# Fitting a nanobody to a YjdM C-terminal domain

The surface this nanobody covers is a largely hydrophobic stretch of strand bordered by lysine-bearing loops, with backbone groups open to hydrogen bonding. It belongs to a bacterial YjdM C-terminal domain-containing protein. All structures and binding changes here come from computation, not experiment.

Target sequence: MPRDANGSPLDSGDSVTITKDLKVKGVSSTIKRGTMVKNIRLNGNDDEIEAKLPKLGTIVIKTCFVKKA

Starting nanobody: QVQLVESGGGVVQPGRSLRLSCAASGFTVSSYYTGWYRQAPGKQRELVASIYPGDGSTNYADSVKGRFTISRDNSKNTMYLQMNSLKPEDTAVYYCAKINPLSYSESDYWGQGTQVTVSS

Predicted structure:
């Protein structure tokens, strides 16, 4: 069971917020703390979730960097 | 399950071209950050070309800019690396990859690689 940074259970379809700025490879920009990420998907790894973001496509985010919205 | 199978490597003379292919399964290539790494003997693996799914932004290592072109054929779920004007220093095993774009992440999935050897 994957859990957010606060220990709350995560399920596919949930919305989360990013809890810290996350650097992106190949560009100077970051995903800012507080960014809402909707419709997450679980991938079977309890330490991570998948989500689709503009420009970046589907990415994998560690659960310790998200908080359930 | 994610699989990546590289092909198209070989032995070529300097100045020639090769086109590498990467057949992907278990994910949709057009939905992910993808790219090509290479690893020469005794060297660390390096990213030589990558492409974002959104705006199609590409990145190339300085050593290959102007010579290599990354592309995709979404109908075949396949990635390509066109390598022109090959040099002996391009000799390496080339890997295609499904790459997590977050900088803290190590690359998630790799193929077995295809050997490219550039020698006279």
């Amino acid at each position: 069971m994957p859990r957010d940074a606060n220990g709350s259970p995560l399920d596919s379809g949930d919305s989360v917020t990013i809890t810290k700025d996350l650097k992106v490879k190949g560009v100077s920009s970051t995903i800012k703390r507080g960014t809402m990420v909707k419709n997450i998907r679980l991938n079977g790894n309890d330490d991570e979730i998948e989500a689709k973001l503009p420009k970046l496509g589907t990415i994998v985010i560690k659960t310790c960097f998200v908080k359930k919205a | 399950q994610v699989q990546l199978v590289e092909s198209g490597g070989g032995v070529v003379q300097p100045g020639r071209s090769l086109r590498l292919s990467c057949a992907a399964s278990g994910f949709t290539v057009s939905s992910y950050y993808t790219g090509w790494y290479r690893q020469a003997p005794g060297k660390q693996r390096e990213l030589v070309a990558s492409i974002y799914p959104g705006d199609g932004s590409t990145n190339y290592a300085d050593s290959v800019k102007g010579r290599f072109t990354i592309s995709r054929d979404n109908s075949k779920n396949t990635m390509y690396l066109q390598m022109n004007s090959l040099k002996p220093e391009d000799t390496a095993v080339y890997y295609c990859a499904k790459i997590n774009p977050l900088s803290y992440s190590e690359s998630d999935y790799w193929g077995q690689g295809t050997q490219v050897t550039v020698s006279s």

Numbering runs sequentially along each chain, with no antibody scheme, and residues are the nanobody's unless marked as the target's. Of the three binding loops, CDR1 meets target Thr58, CDR2 lies over target Lys55 and Leu56, and CDR3 reaches from the loop around target Lys25 to the strand ending at target Lys62. Each trial mutates the best design so far, called the parent, and is compared with it.

1. Q: What do Tyr32→Phe and Ser105→Thr do? Tyr32 in CDR1 rests against target Thr58, while Ser105 in CDR3 hydrogen-bonds through its backbone to target Lys25. A: Predicted affinity is lower. Phe32 keeps the packing, but Thr105 only grazes target Lys25 and Lys62. Its branched side chain may disturb the backbone bond, though the lost tyrosine hydroxyl could also matter.

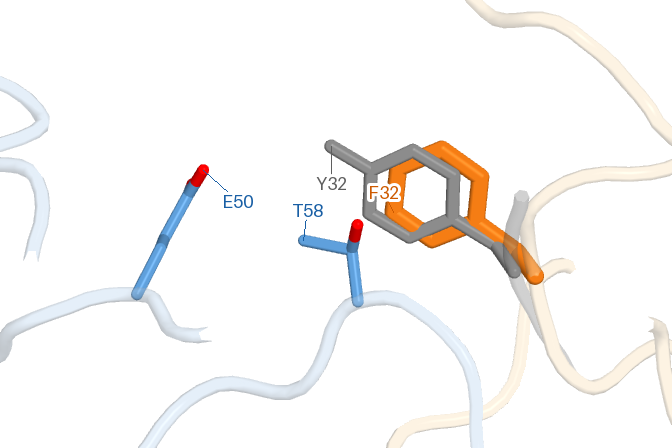
Tyr32→Phe beside target Glu50 and Thr58, with the old side chain gray, the new one orange and target residues blue. These views use one predicted model apiece and draw its polar contacts as dashes; the text goes by what most predictions agree on, which may be fewer bonds.

2. Q: How does CDR3 respond to Pro101→Tyr and Ser103→Tyr? Pro101 touches target Ile59 and pairs backbones with target Lys25. Ser103 hydrogen-bonds to the backbone of target Lys23 and Lys25. A: The variant ranks far lower and cannot be placed reliably on the target. The bulky rings probably crowd a spot where the backbones approach closely.

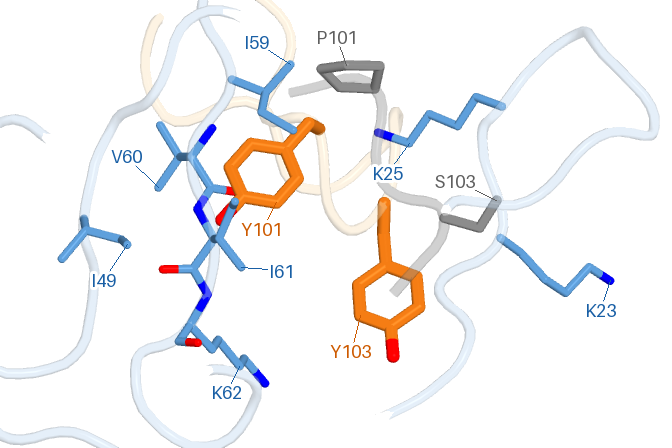
Pro101→Tyr and Ser103→Tyr laid onto the parent's pose, near target Lys23, Lys25 and Ile59.

3. Q: What follows from Tyr32→Ser and Asp55→Gln? Tyr32 leans on target Thr58, and Asp55 in CDR2 forms a salt bridge with target Lys55. A: The pair is predicted to impair binding severely. No dependable pose emerges, but losing both a packing ring and a complementary charge is a plausible cause.

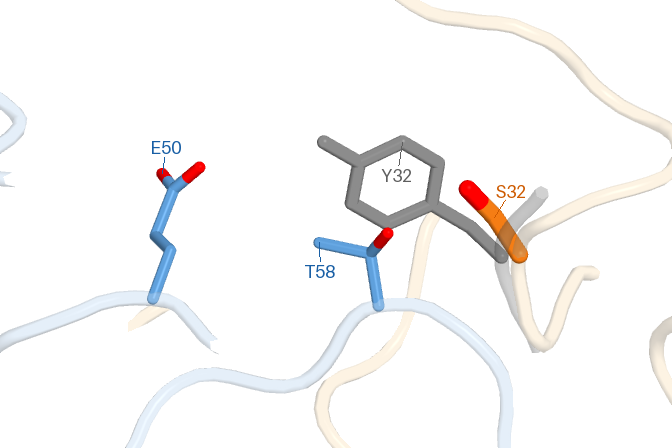
Tyr32→Ser with target Glu50 and Thr58.

4. Q: What about Asn59→Lys and Ile99→Glu? Asn59 in CDR2 just brushes target Gly26, as Ile99 in CDR3 does target Lys25. A: Predicted affinity is much lower, and the binding position is uncertain. Such light contacts do not explain the loss. Perhaps the new lysine is repelled by the target's lysines, or Ile99 supports the shape of CDR3.

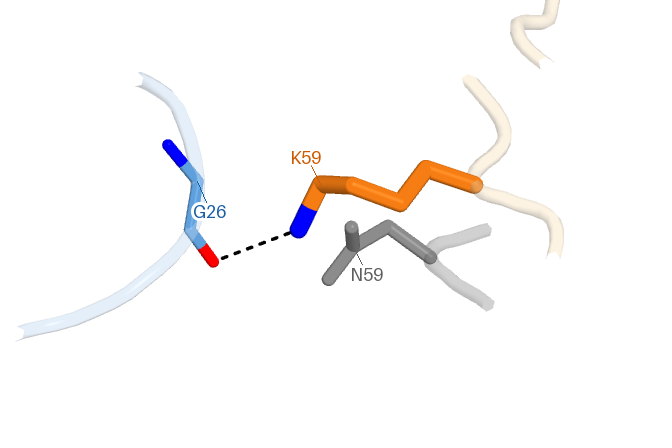
Asn59→Lys with target Gly26.

5. Q: How do Tyr52→Val and Ser103→Gly fare? Tyr52 in CDR2 lies against target Leu56. Both old residues hydrogen-bond to the backbone of target Lys25, and Ser103 also holds target Lys23. A: This design ranks lower. Val52 scarcely reaches target Val27 and Lys55, and Gly103 makes none of the serine's bonds. Asn100 and Tyr104 lose hydrogen bonds too, suggesting a CDR3 shift that new packing against target Val24 does not repay.

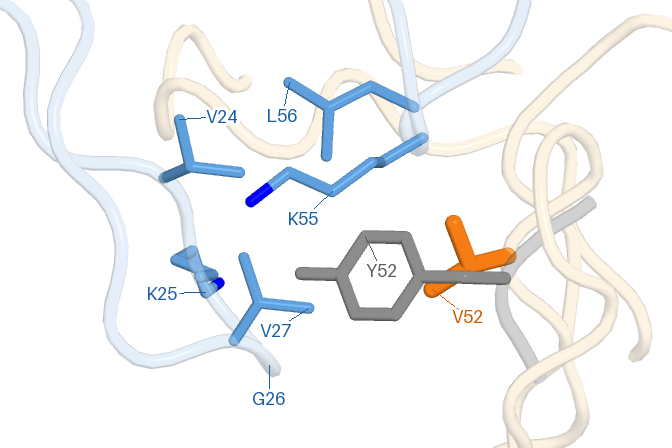
Tyr52→Val among target Lys25, Val27, Lys55 and Leu56.

6. Q: What happens with Tyr52→Arg and Pro53→Gly? Both CDR2 residues contact target Leu56, and the tyrosine also bonds to the backbone of target Lys25. A: The mutations are predicted to be harmful. Arg52 still meets target Leu56 but lacks the hydrogen bond, and Gly53 makes little contact. Tyr32 gains a bond to target Glu50, and Asp55 a backbone bond to target Lys55. A positive charge among the target's lysines may outweigh those gains.

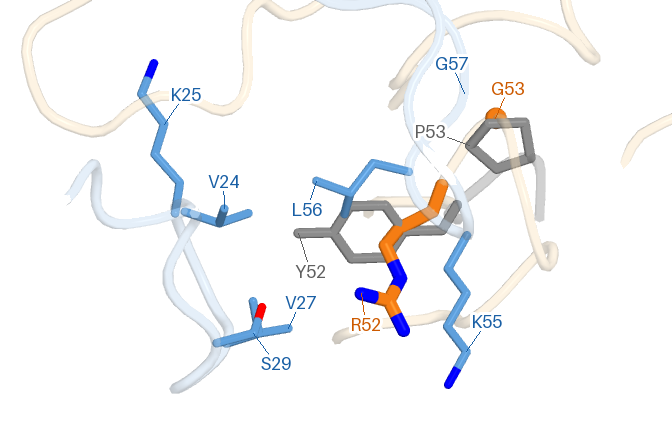
Tyr52→Arg and Pro53→Gly near target Lys25, Lys55, Leu56 and Gly57.

7. Q: What is the effect of Pro101→Trp and Leu102→Asp? In CDR3, Pro101 sits by target Lys25 and Ile59, and Leu102 nestles among target Leu22, Ile59 and Ile61. A: Predicted affinity falls steeply, with no trustworthy pose. Burying a carboxylate among hydrocarbon side chains is likely costly, and tryptophan may not fit in the proline's place.

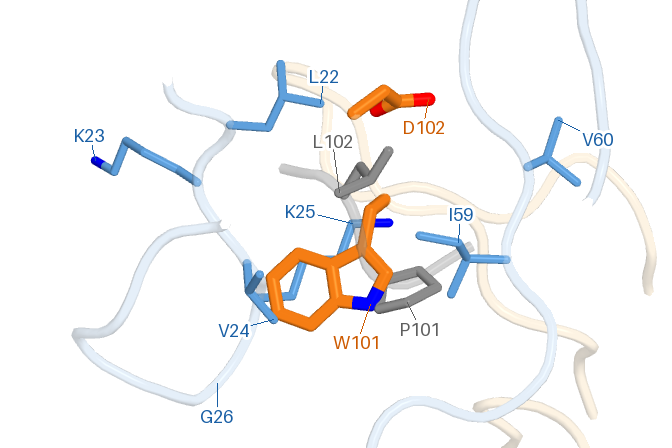
Pro101→Trp and Leu102→Asp laid onto the parent's pose, near target Leu22, Lys25 and Ile59.

8. Q: Where do Asn100→Gly and Tyr104→Ser lead? Asn100 touches target Val60 and bonds to its backbone and to target Lys25. Tyr104 covers target Leu22, Lys62 and Phe65, bonding to that lysine's backbone. A: The variant ranks far below the parent, and its placement is unresolved. Trimming these side chains probably removes much of CDR3's hold on the strand.

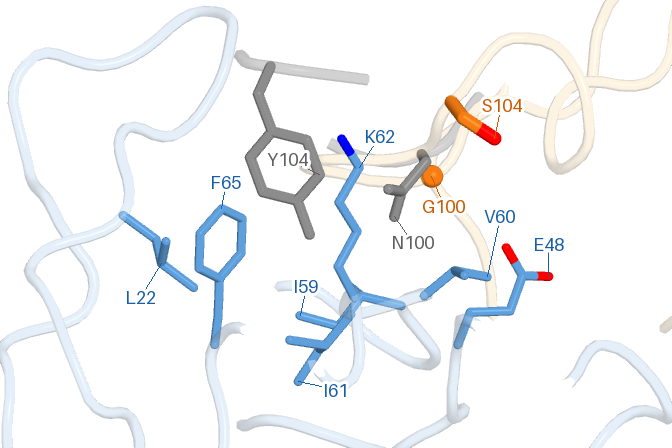
Asn100→Gly and Tyr104→Ser laid onto the parent's pose, near target Val60, Lys62 and Phe65.

9. Q: What comes of Tyr32→Lys and Ser103→Glu? The tyrosine contacts target Thr58, and the serine bonds to the backbone of target Lys23 and Lys25. A: They are predicted to be very harmful, and no clear pose is found. Glutamate may be too long to reproduce the serine's bonds, even with lysines nearby, though losing the ring at 32 could contribute.

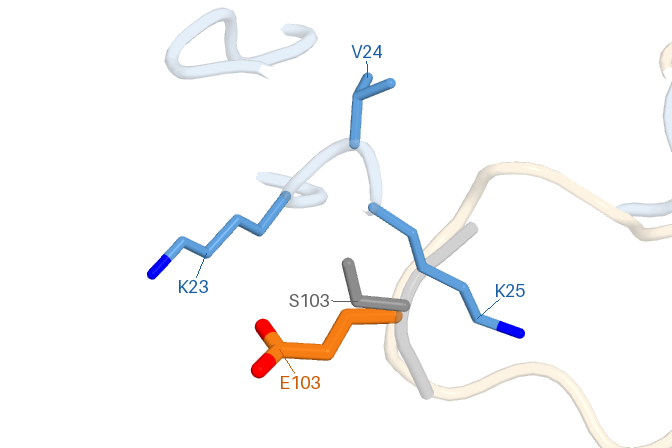
Ser103→Glu beside target Lys23, Val24 and Lys25.

10. Q: What if Tyr32→Phe comes with Asp108→Arg? Tyr32 rests on target Thr58, while Asp108 in CDR3 has no lasting target contact. A: Predicted affinity is lower. Phe32 packs as before and Arg108 finds no steady partner, so contacts offer no explanation. The charge reversal may be unfavorable near a lysine-rich surface.

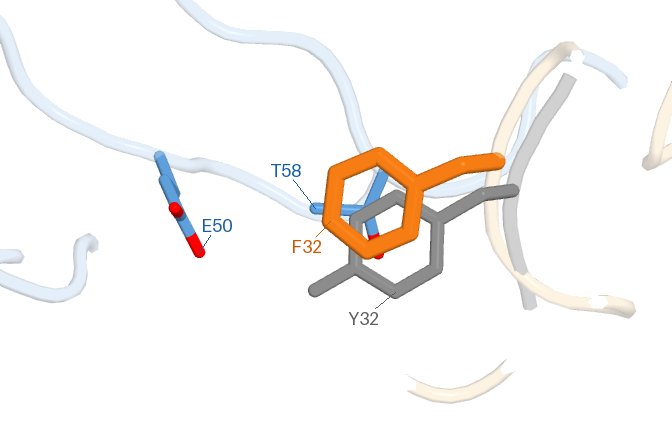
Tyr32→Phe with target Glu50 and Thr58.

11. Q: How do Tyr52→Phe and Pro53→Gly compare with the parent? Both old residues lie against target Leu56, and Tyr52 bonds to the backbone of target Lys25. A: The design ranks higher and becomes the parent. Phe52 gives up that bond but contacts target Val24, Val27, Lys55 and Leu56. Gly53 pairs backbones with target Leu56, and Asp55 with target Lys55. Trial 6 differs only at 52, so alongside Gly53, phenylalanine is favored over arginine, probably because its nonpolar ring suits this patch.

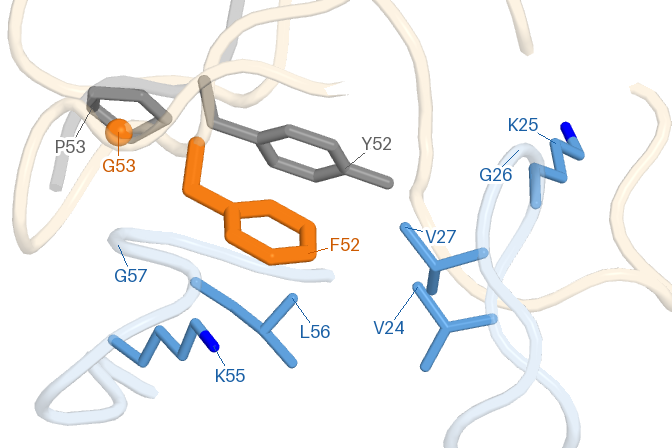
Tyr52→Phe and Pro53→Gly among target Val24, Val27, Lys55 and Leu56.

12. Q: What do Ser31→Asn and Ser57→Glu change? Ser31 in CDR1 pairs backbones with target Thr58, and Ser57 in CDR2 lightly touches target Lys55. A: The pair is predicted to improve binding, and both mutations join the parent. Asn31 keeps the backbone bond, while Glu57 and Asp55 form salt bridges with target Lys55. That charge pairing is the likeliest source of the gain, despite lost packing of Phe52 against target Val24 and Tyr104 against target Leu22.

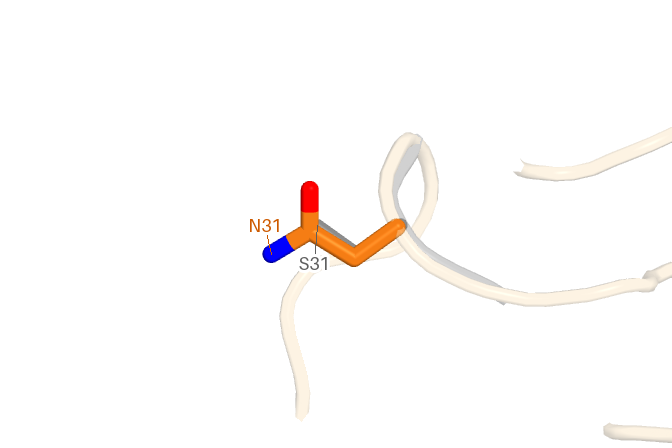
Ser31→Asn, with no target residue near enough to draw.

13. Q: What results from Tyr33→Phe and Ser105→Arg? In this parent, Tyr33 in CDR1 lies against target Lys25 and bonds to its backbone, and the Ser105 backbone bonds to the same lysine. A: Predicted affinity is far lower. Phe33 makes only glancing contact, and Arg105 sits near target Lys62. Framework residue Leu47 loses target Lys25, and Ser103 its backbone pairing with target Lys23. Charge repulsion and a weakened hydrogen-bond network may both contribute.

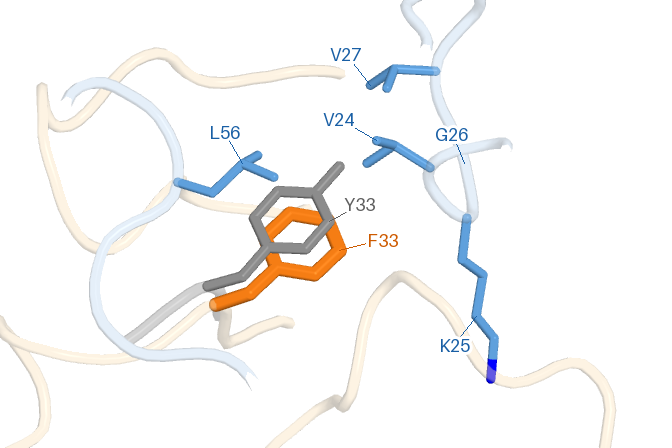
Tyr33→Phe near target Val24, Lys25 and Leu56.

14. Q: How does the design take Asn100→Ile and Tyr104→Gln? Asn100 bonds to target Lys25 and Val60, while Tyr104 covers target Lys62 and Phe65 and bonds to that lysine's backbone. A: It ranks much lower. Ile100 keeps the bond to target Lys25 and touches target Val60 without bonding to it. Gln104 has no stable contact, so a loosened grip on the strand seems the likely cause.

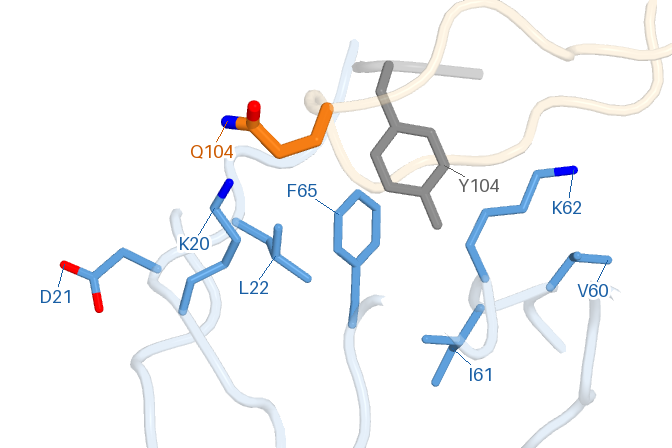
Tyr104→Gln near target Leu22, Lys62 and Phe65.

15. Q: What about Tyr33→Phe with Tyr104→Thr? Tyr33 packs and hydrogen-bonds at target Lys25, and Tyr104 does likewise at target Lys62. A: The combination is predicted to impair binding greatly. Phe33 has no persistent contact, and Thr104 touches target Lys62 and Phe65 without the hydrogen bond. New bonds from Tyr32 and Ser107 to target Glu50 and Glu48 apparently cannot replace what the tyrosines supply.

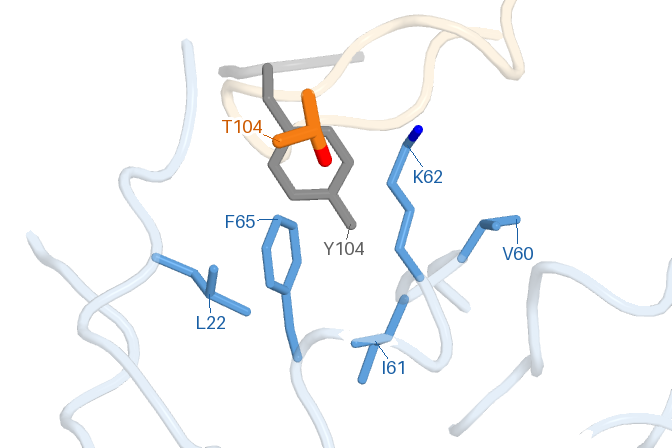
Tyr104→Thr near target Leu22, Lys62 and Phe65.

16. Q: What do Glu57→Asp and Tyr104→Ser do? Glu57 forms a salt bridge with target Lys55, and Tyr104 lies across target Lys62 and Phe65. A: Predicted affinity drops sharply, and the parent stays. Asp57 loses steady contact, Ser104 hardly reaches target Lys62, and Tyr33 lets go of target Lys25. Both replacements may simply be too short.

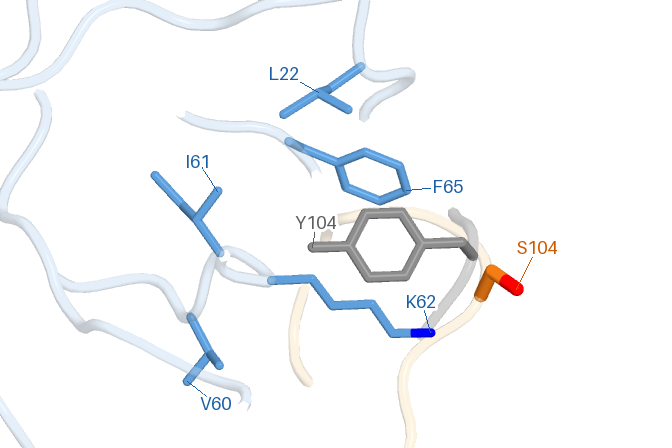
Tyr104→Ser near target Leu22, Lys62 and Phe65.

The best design comes from trial 12. It carries Ser31→Asn, Tyr52→Phe, Pro53→Gly and Ser57→Glu, ranks far above the start and has a confidently predicted interface.

Final nanobody: QVQLVESGGGVVQPGRSLRLSCAASGFTVSNYYTGWYRQAPGKQRELVASIFGGDGETNYADSVKGRFTISRDNSKNTMYLQMNSLKPEDTAVYYCAKINPLSYSESDYWGQGTQVTVSS

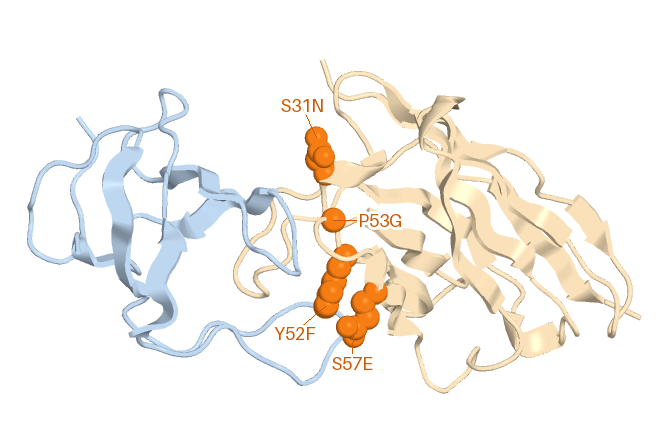
The final complex, with the target pale blue, the nanobody pale orange and side chains that differ from the start as orange spheres.

What does this target want? Since the mutations come in pairs, most preferences at single positions are inferred. The predictions favor a CDR3 that fits closely against the target: Asn100 for hydrogen bonding, compact Pro101, hydrophobic Leu102, small polar serines at 103 and 105, and Tyr104 for both ring and hydroxyl. In CDR1 they favor keeping Tyr32 against target Thr58 and Tyr33 against target Lys25. In CDR2 they favor a nonpolar ring at 52 with glycine at 53, plus Asp55 and Glu57 as acids that reach target Lys55.

The predictions disfavor bulk at 101 and 103, charge at 102, smaller side chains at 104 and added positive charge facing this lysine-rich surface.